The surface that the binder covers is a set of beta strands and their neighboring loops, one of them long and rich in proline, on a carboxypeptidase regulatory-like domain-containing protein from Blastopirellula. The binder is a helical minibinder of 84 residues. All structures and binding effects described here are predicted by computation, and none has been measured.

Target sequence: MYIEKSPRPAPWSPLAWVCLATIPWAAVGCFSEPSRYPPTVPVTGVVTHNGEPLADAMLMFQGVDKEHGAVARTDATGNFRLTTYVAGDGAEVGSYEVAVVKYEAAPTDLPDGVSPPLKSLLPVRYSKAKTSGLTATIGPEGNALTFDLQ

Starting binder sequence: MKEKFKEILIKGFKKLVEKASKSYDEEFIEEAEKKLEEIEKAGDEELARRFKSFLFFLYDAIEDDEEDESSKNYIAYLFEEYIR

The starting binder has no reliably predicted position on the target. It serves as the working design, and each mutant is built on and compared with the working design of the moment.

The first mutant carries N73Q in the binder's fourth helix, where Asn73 has no contacts that can be assigned. The edit is computed to be favorable. The binder now takes a defined pose, with Gln73 lying against the target's Tyr103, Pro117 and Leu118 and hydrogen bonding to the Leu118 backbone. Glutamine has the same amide as asparagine on a longer arm, and that reach probably lets it meet the long loop. N73Q enters the working design.

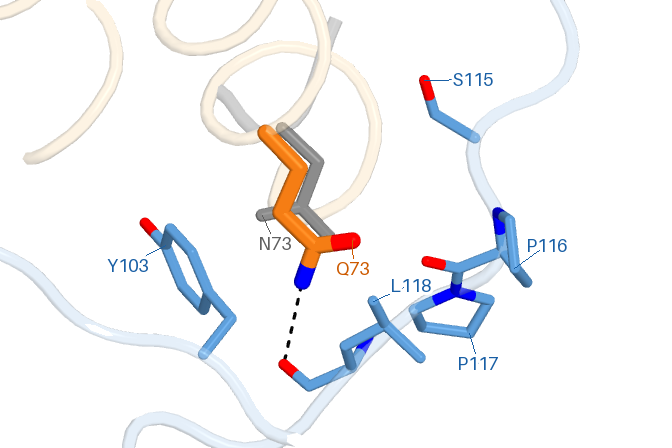
N73Q beside Tyr103, Pro117 and Leu118, with the old side chain in gray, the new one in orange and target residues in blue. Each close-up shows one of several predicted models, with close polar atoms joined by dashes; a bond that most other predictions lack is treated as absent in the text.

E63A shortens a binder loop residue, Glu63, that rests against the target's Lys128. This is computed to be unfavorable, and the mutant has no dependable pose. Losing an acidic side chain beside a lysine is a plausible cause. Glu63 stays.

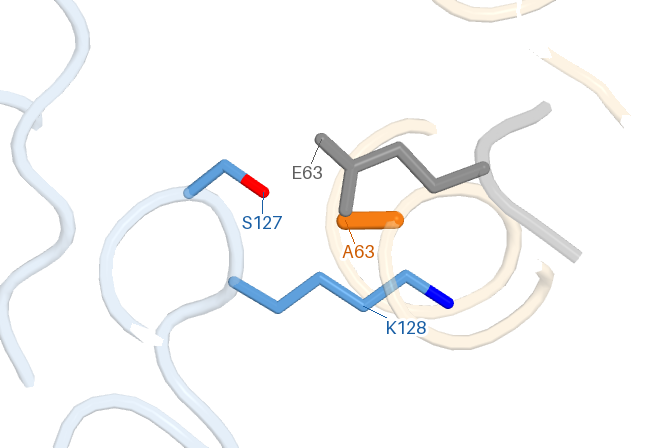
E63A, superposed on the complex near the target's Ser127 and Lys128.

In the binder's second helix, E33Y replaces a glutamate that makes no consistent contact with the target. The computed effect is unfavorable, and the binder's placement becomes uncertain. No lost contact explains this, though tyrosine may suit the helix less well than glutamate does. The edit is dropped.

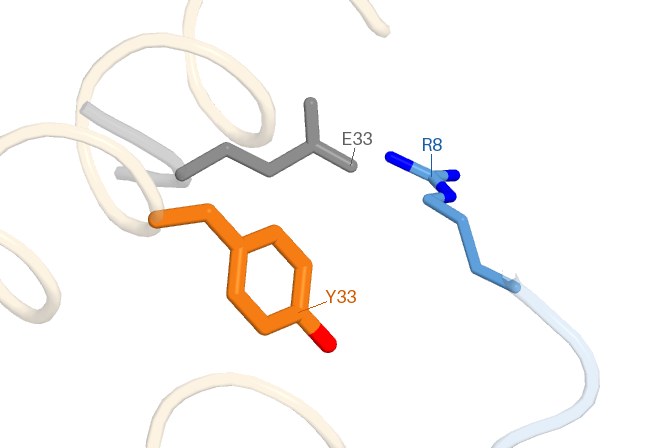
E33Y, superposed on the complex near the target's Arg8.

E67D and S71D come together in the fourth helix, where neither Glu67 nor Ser71 of the binder regularly touches the target. The pair is computed to be unfavorable and leaves the pose unresolved. Aspartate is a poor helix former, so the helix may suffer, but the two effects cannot be separated. Neither edit is kept.

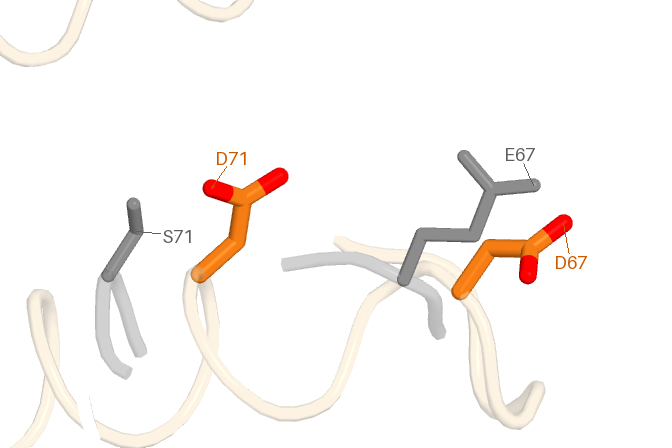
E67D and S71D, with no target residue near enough to be drawn.

F56L changes the binder's third helix, where Phe56 lies across the target's Met60, Phe61, Gln62 and Gly69. This mutant is computed to be unfavorable, with no trustworthy pose. Leucine is smaller, and with the rest of the interface as it stands, the binder may be unable to spare the ring's surface. The working design is unchanged.

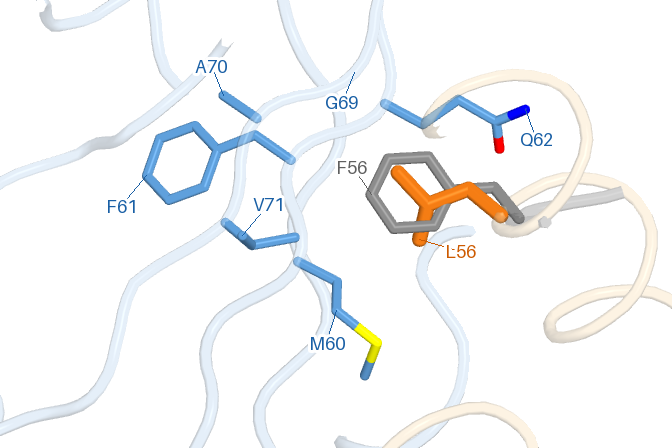
F56L among the target's Met60, Phe61, Gln62, Gly69, Ala70 and Val71.

One position along, F57R replaces the binder's Phe57, which only grazes the target's Gln62. The edit is computed to be strongly unfavorable, and the binder can no longer be placed with confidence. So light a contact hardly accounts for that. The ring may instead support the binder's own fold, a role that a charged arginine would fill poorly. Phe57 is retained.

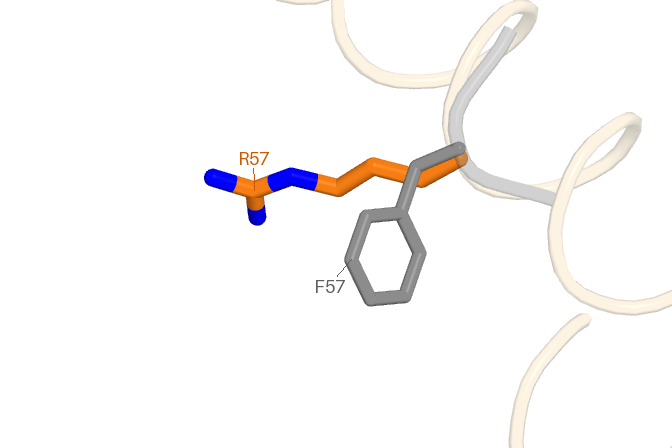
F57R, with no target residue close enough to show.

The next mutant combines K15R and R49F. The binder's Lys15, in the first helix, has no regular partner on the target, while Arg49, in the third, leans on the target's Pro38 and Tyr85. Together the edits are computed to be unfavorable. No clear pose emerges, and the loss cannot be pinned on either one. Both are set aside.

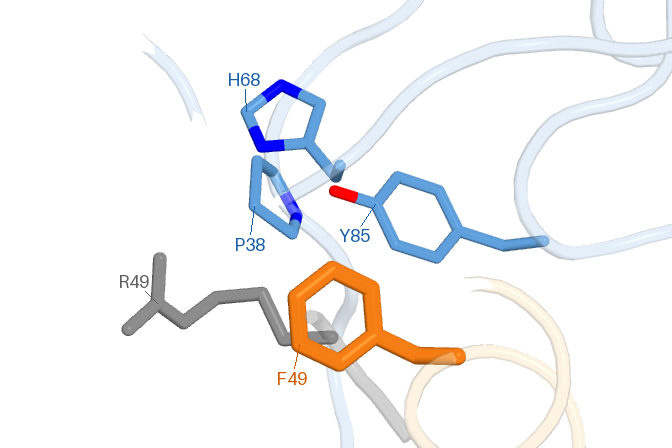
R49F near the target's Pro38, His68 and Tyr85.

E37I puts isoleucine in the binder's second helix, replacing a glutamate with no lasting target contact. It is computed to be unfavorable by a wide margin, and the pose is lost. The contacts offer no explanation, but a branched, nonpolar side chain may disturb a helix surface better served by a charge. Glu37 remains.

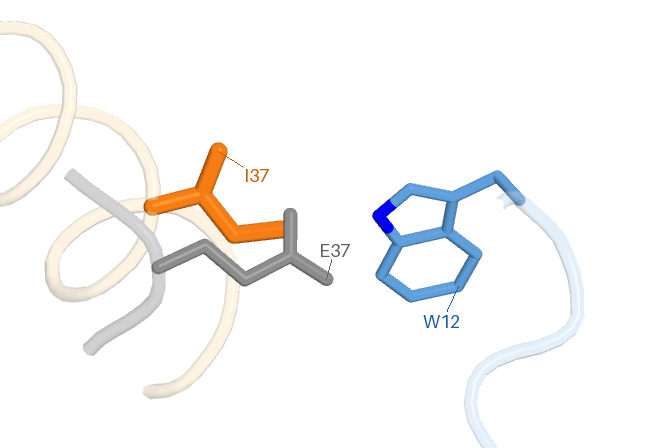
E37I, superposed on the complex near the target's Trp12.

R49E reverses the charge of the binder residue that meets the target's Pro38 and Tyr85. The change is computed to be unfavorable and gives no settled pose. Glutamate offers less surface than arginine to lay against those rings, and its carboxylate is probably a poor match for them. The edit is discarded.

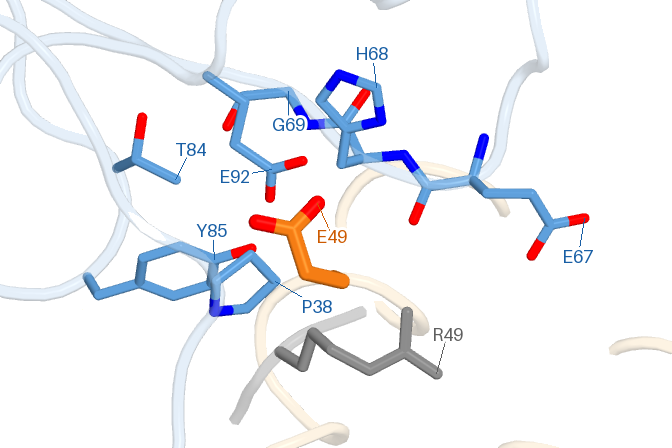
R49E, superposed on the complex near the target's Pro38, Glu67, His68, Tyr85 and Glu92.

E33D returns to the binder's Glu33, still without a steady target contact, and shortens it while keeping its charge. The computed outcome is strongly unfavorable, again with no reliable pose. Negative charge alone is evidently not enough here. Both aspartate and tyrosine favor a helix less than glutamate does, which could explain the two results. Glu33 stays.

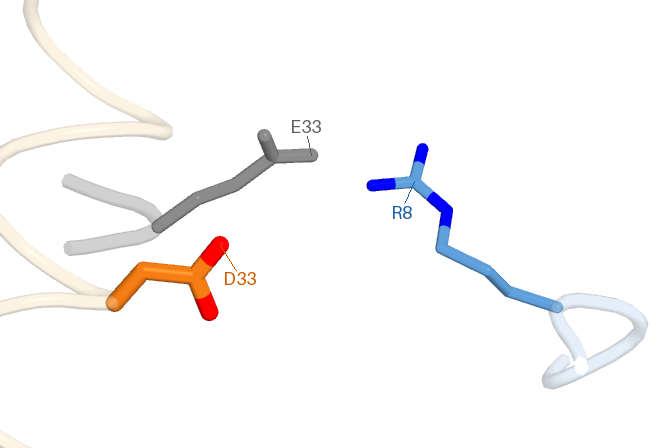
E33D, overlaid on the complex near the target's Arg8.

S53D and A76T alter the third and fourth helices at once. The binder's Ser53 sits against the target's Glu67 and hydrogen bonds to its backbone, and Ala76 just brushes the target's Met58. This pair is computed to be favorable. The pose shifts, with Asp53 hydrogen bonding to the target's His68 and Thr76 resting on Met60 and Tyr103.

Elsewhere, the binder's Phe5 reaches the target's Thr108, and Lys52 and Tyr74 hydrogen bond to the backbones of the target's Gly69 and Pro107, respectively. The binder's Glu63 leaves Lys128, and its Phe79 leaves Met60. A carboxylate suits histidine, and threonine adds packing surface, but the gain could come from either edit or from the overall shift. Both are carried forward.

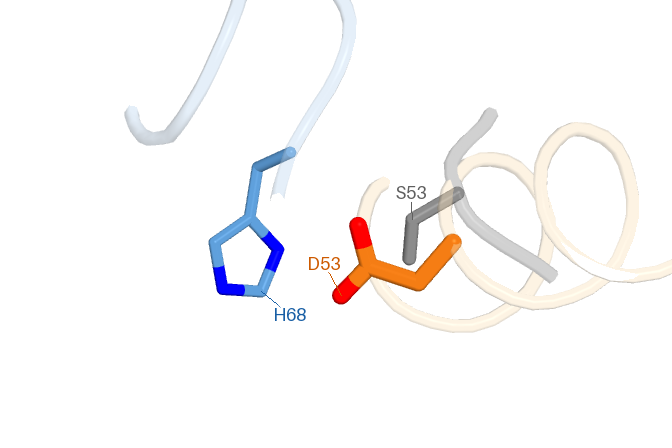
S53D beside the target's His68, with the two binders superposed.

Y74R replaces that fourth-helix tyrosine, which, besides bonding to the Pro107 backbone, lies on the target's Ser115 and Pro116. The edit is computed to be unfavorable. Arg74 keeps only the Ser115 contact. The binder's Leu55 and Tyr59 gain contacts with the target's Met58 and Val101, but Phe5 loses Thr108, Arg49 loses Tyr37, and Tyr77 loses its hydrogen bond to the Ala106 backbone. A rigid ring with a polar tip seems to hold this loop better than a flexible, charged chain. Tyr74 is kept.

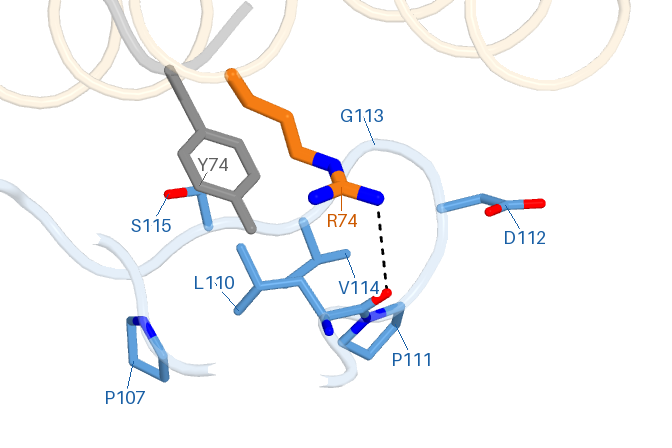
Y74R along the target loop that includes Pro107, Leu110 and Ser115.

E80G removes the side chain of the binder's Glu80, which sits against the target's Met58 from the fourth helix. The result is computed to be unfavorable. The binder takes a different pose, in which Gly80 makes only glancing contact with the target's Met58 and Arg73. Glycine probably costs both packing and helix stability, and it has no charge to offer the arginine. Glu80 remains.

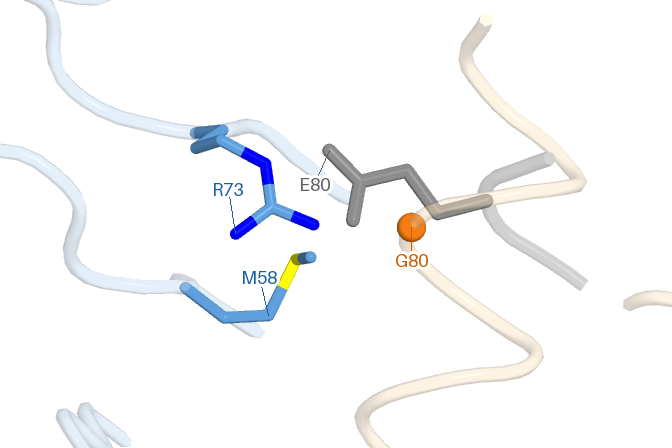
E80G near the target's Met58 and Arg73, with the two binders superposed.

In the first helix, G12R adds a long side chain where the binder's Gly12 has no consistent target contact. This mutant is computed to be favorable. Arg12 hydrogen bonds to the backbones of the target's Leu110, Pro111, Asp112 and Val114, as well as to Ser115, and rests against Asp112. Its guanidinium group can donate hydrogen bonds in several directions, which likely suits the carbonyl oxygens lining this turn. Replacing glycine may also steady the helix. G12R joins the working design.

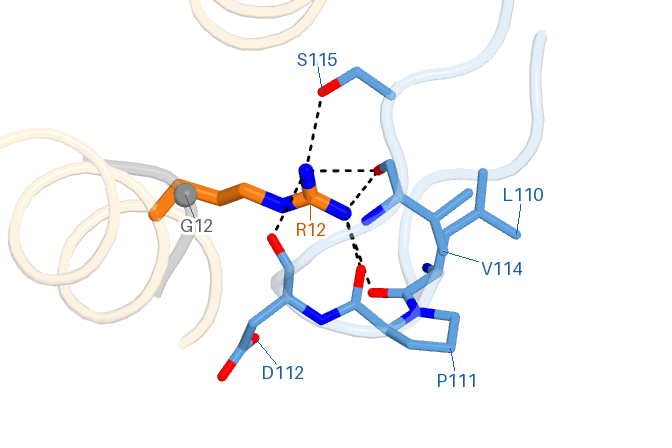
G12R at the turn containing the target's Leu110, Pro111, Asp112, Val114 and Ser115.

F56L now returns, paired with S70N. The binder's Phe56 at this stage covers the target's Met60, Phe61, Gln62, Gly69, Ala70 and Val71, while Ser70, in the fourth helix, only skims the target's Ser115. The combination is computed to be favorable. Leu56 stays against Met60, Gly69 and Val71, and its backbone hydrogen bonds to Gln62. Asn70 spreads over Ser115, Pro116 and Pro117, while the binder's Tyr74 gives up Ser115 and Pro116 and its Thr76 gives up Met60.

F56L was unfavorable alone in an earlier design. Asn70 may outweigh its cost, or the shifted and more extensive interface may accommodate leucine better, and this mutant cannot distinguish the two. Both edits are adopted.

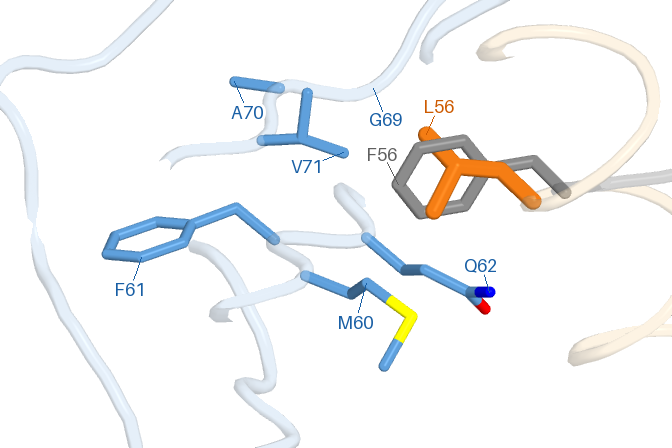
F56L against the target's Met60, Gln62, Gly69, Val71 and their neighbors.

R49F is tried on its own, with the binder's Arg49 now resting on the target's Tyr37 and Tyr85. It is computed to be favorable. Phe49 keeps both tyrosines and adds the target's His68, although the binder's Lys15 loses a contact with Gly113. An aromatic ring probably fits this cluster of rings better than either charged side chain tried here. The earlier loss with R49F may have come from K15R or from the different pose at that stage. Phe49 is carried forward.

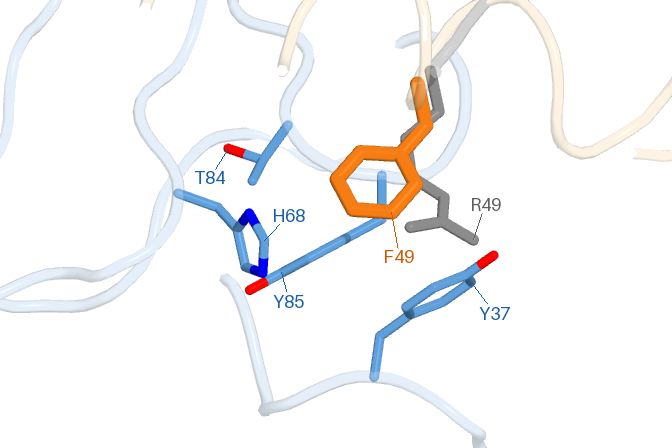
R49F among the target's Tyr37, His68, Thr84 and Tyr85.

F5L and E46K change the first and third helices, where the binder's Phe5 lies on the target's Thr108 and Glu46 lightly touches Tyr37. The computed effect of the pair is unfavorable. Leu5 still meets Thr108, and Lys46 still only grazes Tyr37. The binder's Lys52 and Glu81 gain contacts with the target's Ala70 and Thr108, and Gln73 gains a hydrogen bond to the Leu118 backbone, but Phe49 comes away from Tyr37. That loss may matter, yet the contacts do not clearly explain the result or single out either edit. Neither is kept.

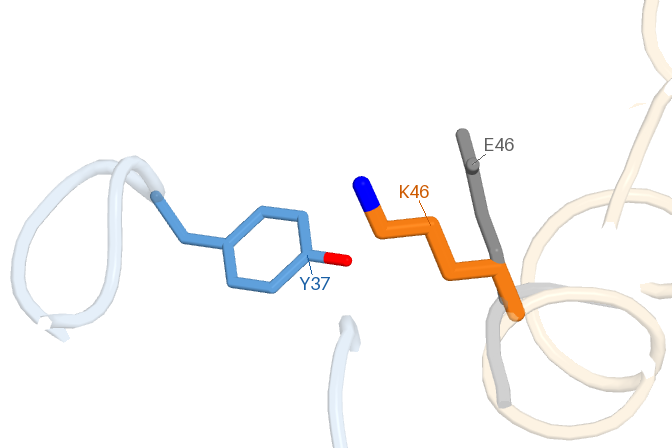
E46K next to the target's Tyr37.

The best design overall is the working design carrying G12R, R49F, S53D, F56L, S70N, N73Q and A76T. It is computed to be far more favorable than the start, and its interface is predicted with confidence.

Final binder sequence: MKEKFKEILIKRFKKLVEKASKSYDEEFIEEAEKKLEEIEKAGDEELAFRFKDFLLFLYDAIEDDEEDENSKQYITYLFEEYIR

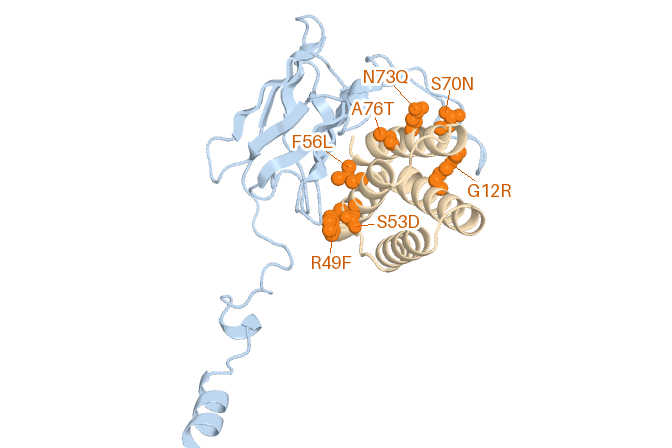
The whole final complex, with the target in pale blue, the binder in pale orange and the side chains that differ from the start as orange spheres.

Along the target's long loop, the predictions favor side chains that can hydrogen bond to exposed backbone or lie against it. The clearest cases are arginine at binder position 12, glutamine at 73 against Tyr103 and Leu118, and tyrosine at 74, bonded to Pro107. The binder's Phe5, Asn70, Tyr77 and Leu78 extend that coverage, though none is tested alone.

Across the strands and nearby loops, the predictions favor an aromatic ring at binder position 49, among the target's Tyr37, His68 and Tyr85, and a hydrophobic side chain at 56, over Met60 and Val71. The binder's Tyr59 and Phe79 add nonpolar packing on the target's Met60 and Met58, and Lys52 hydrogen bonds to the backbones of Gly69 and Thr84. Acidic binder residues meet the polar sites: Asp53 hydrogen bonds to His68, and Asp64 and Glu80 form salt bridges with Lys128 and Arg73. The binder's Arg84 also lies near Arg73, a possible repulsion that remains untested.

The predictions disfavor glutamate at binder position 49, arginine at 57 or 74, alanine at 63 and glycine at 80. They also favor leaving the binder's Glu33 and Glu37 alone, even though neither steadily touches the target. The results at 49 and 56 suggest that an edit computed to be unfavorable in one setting can be worth revisiting once the rest of the interface has changed.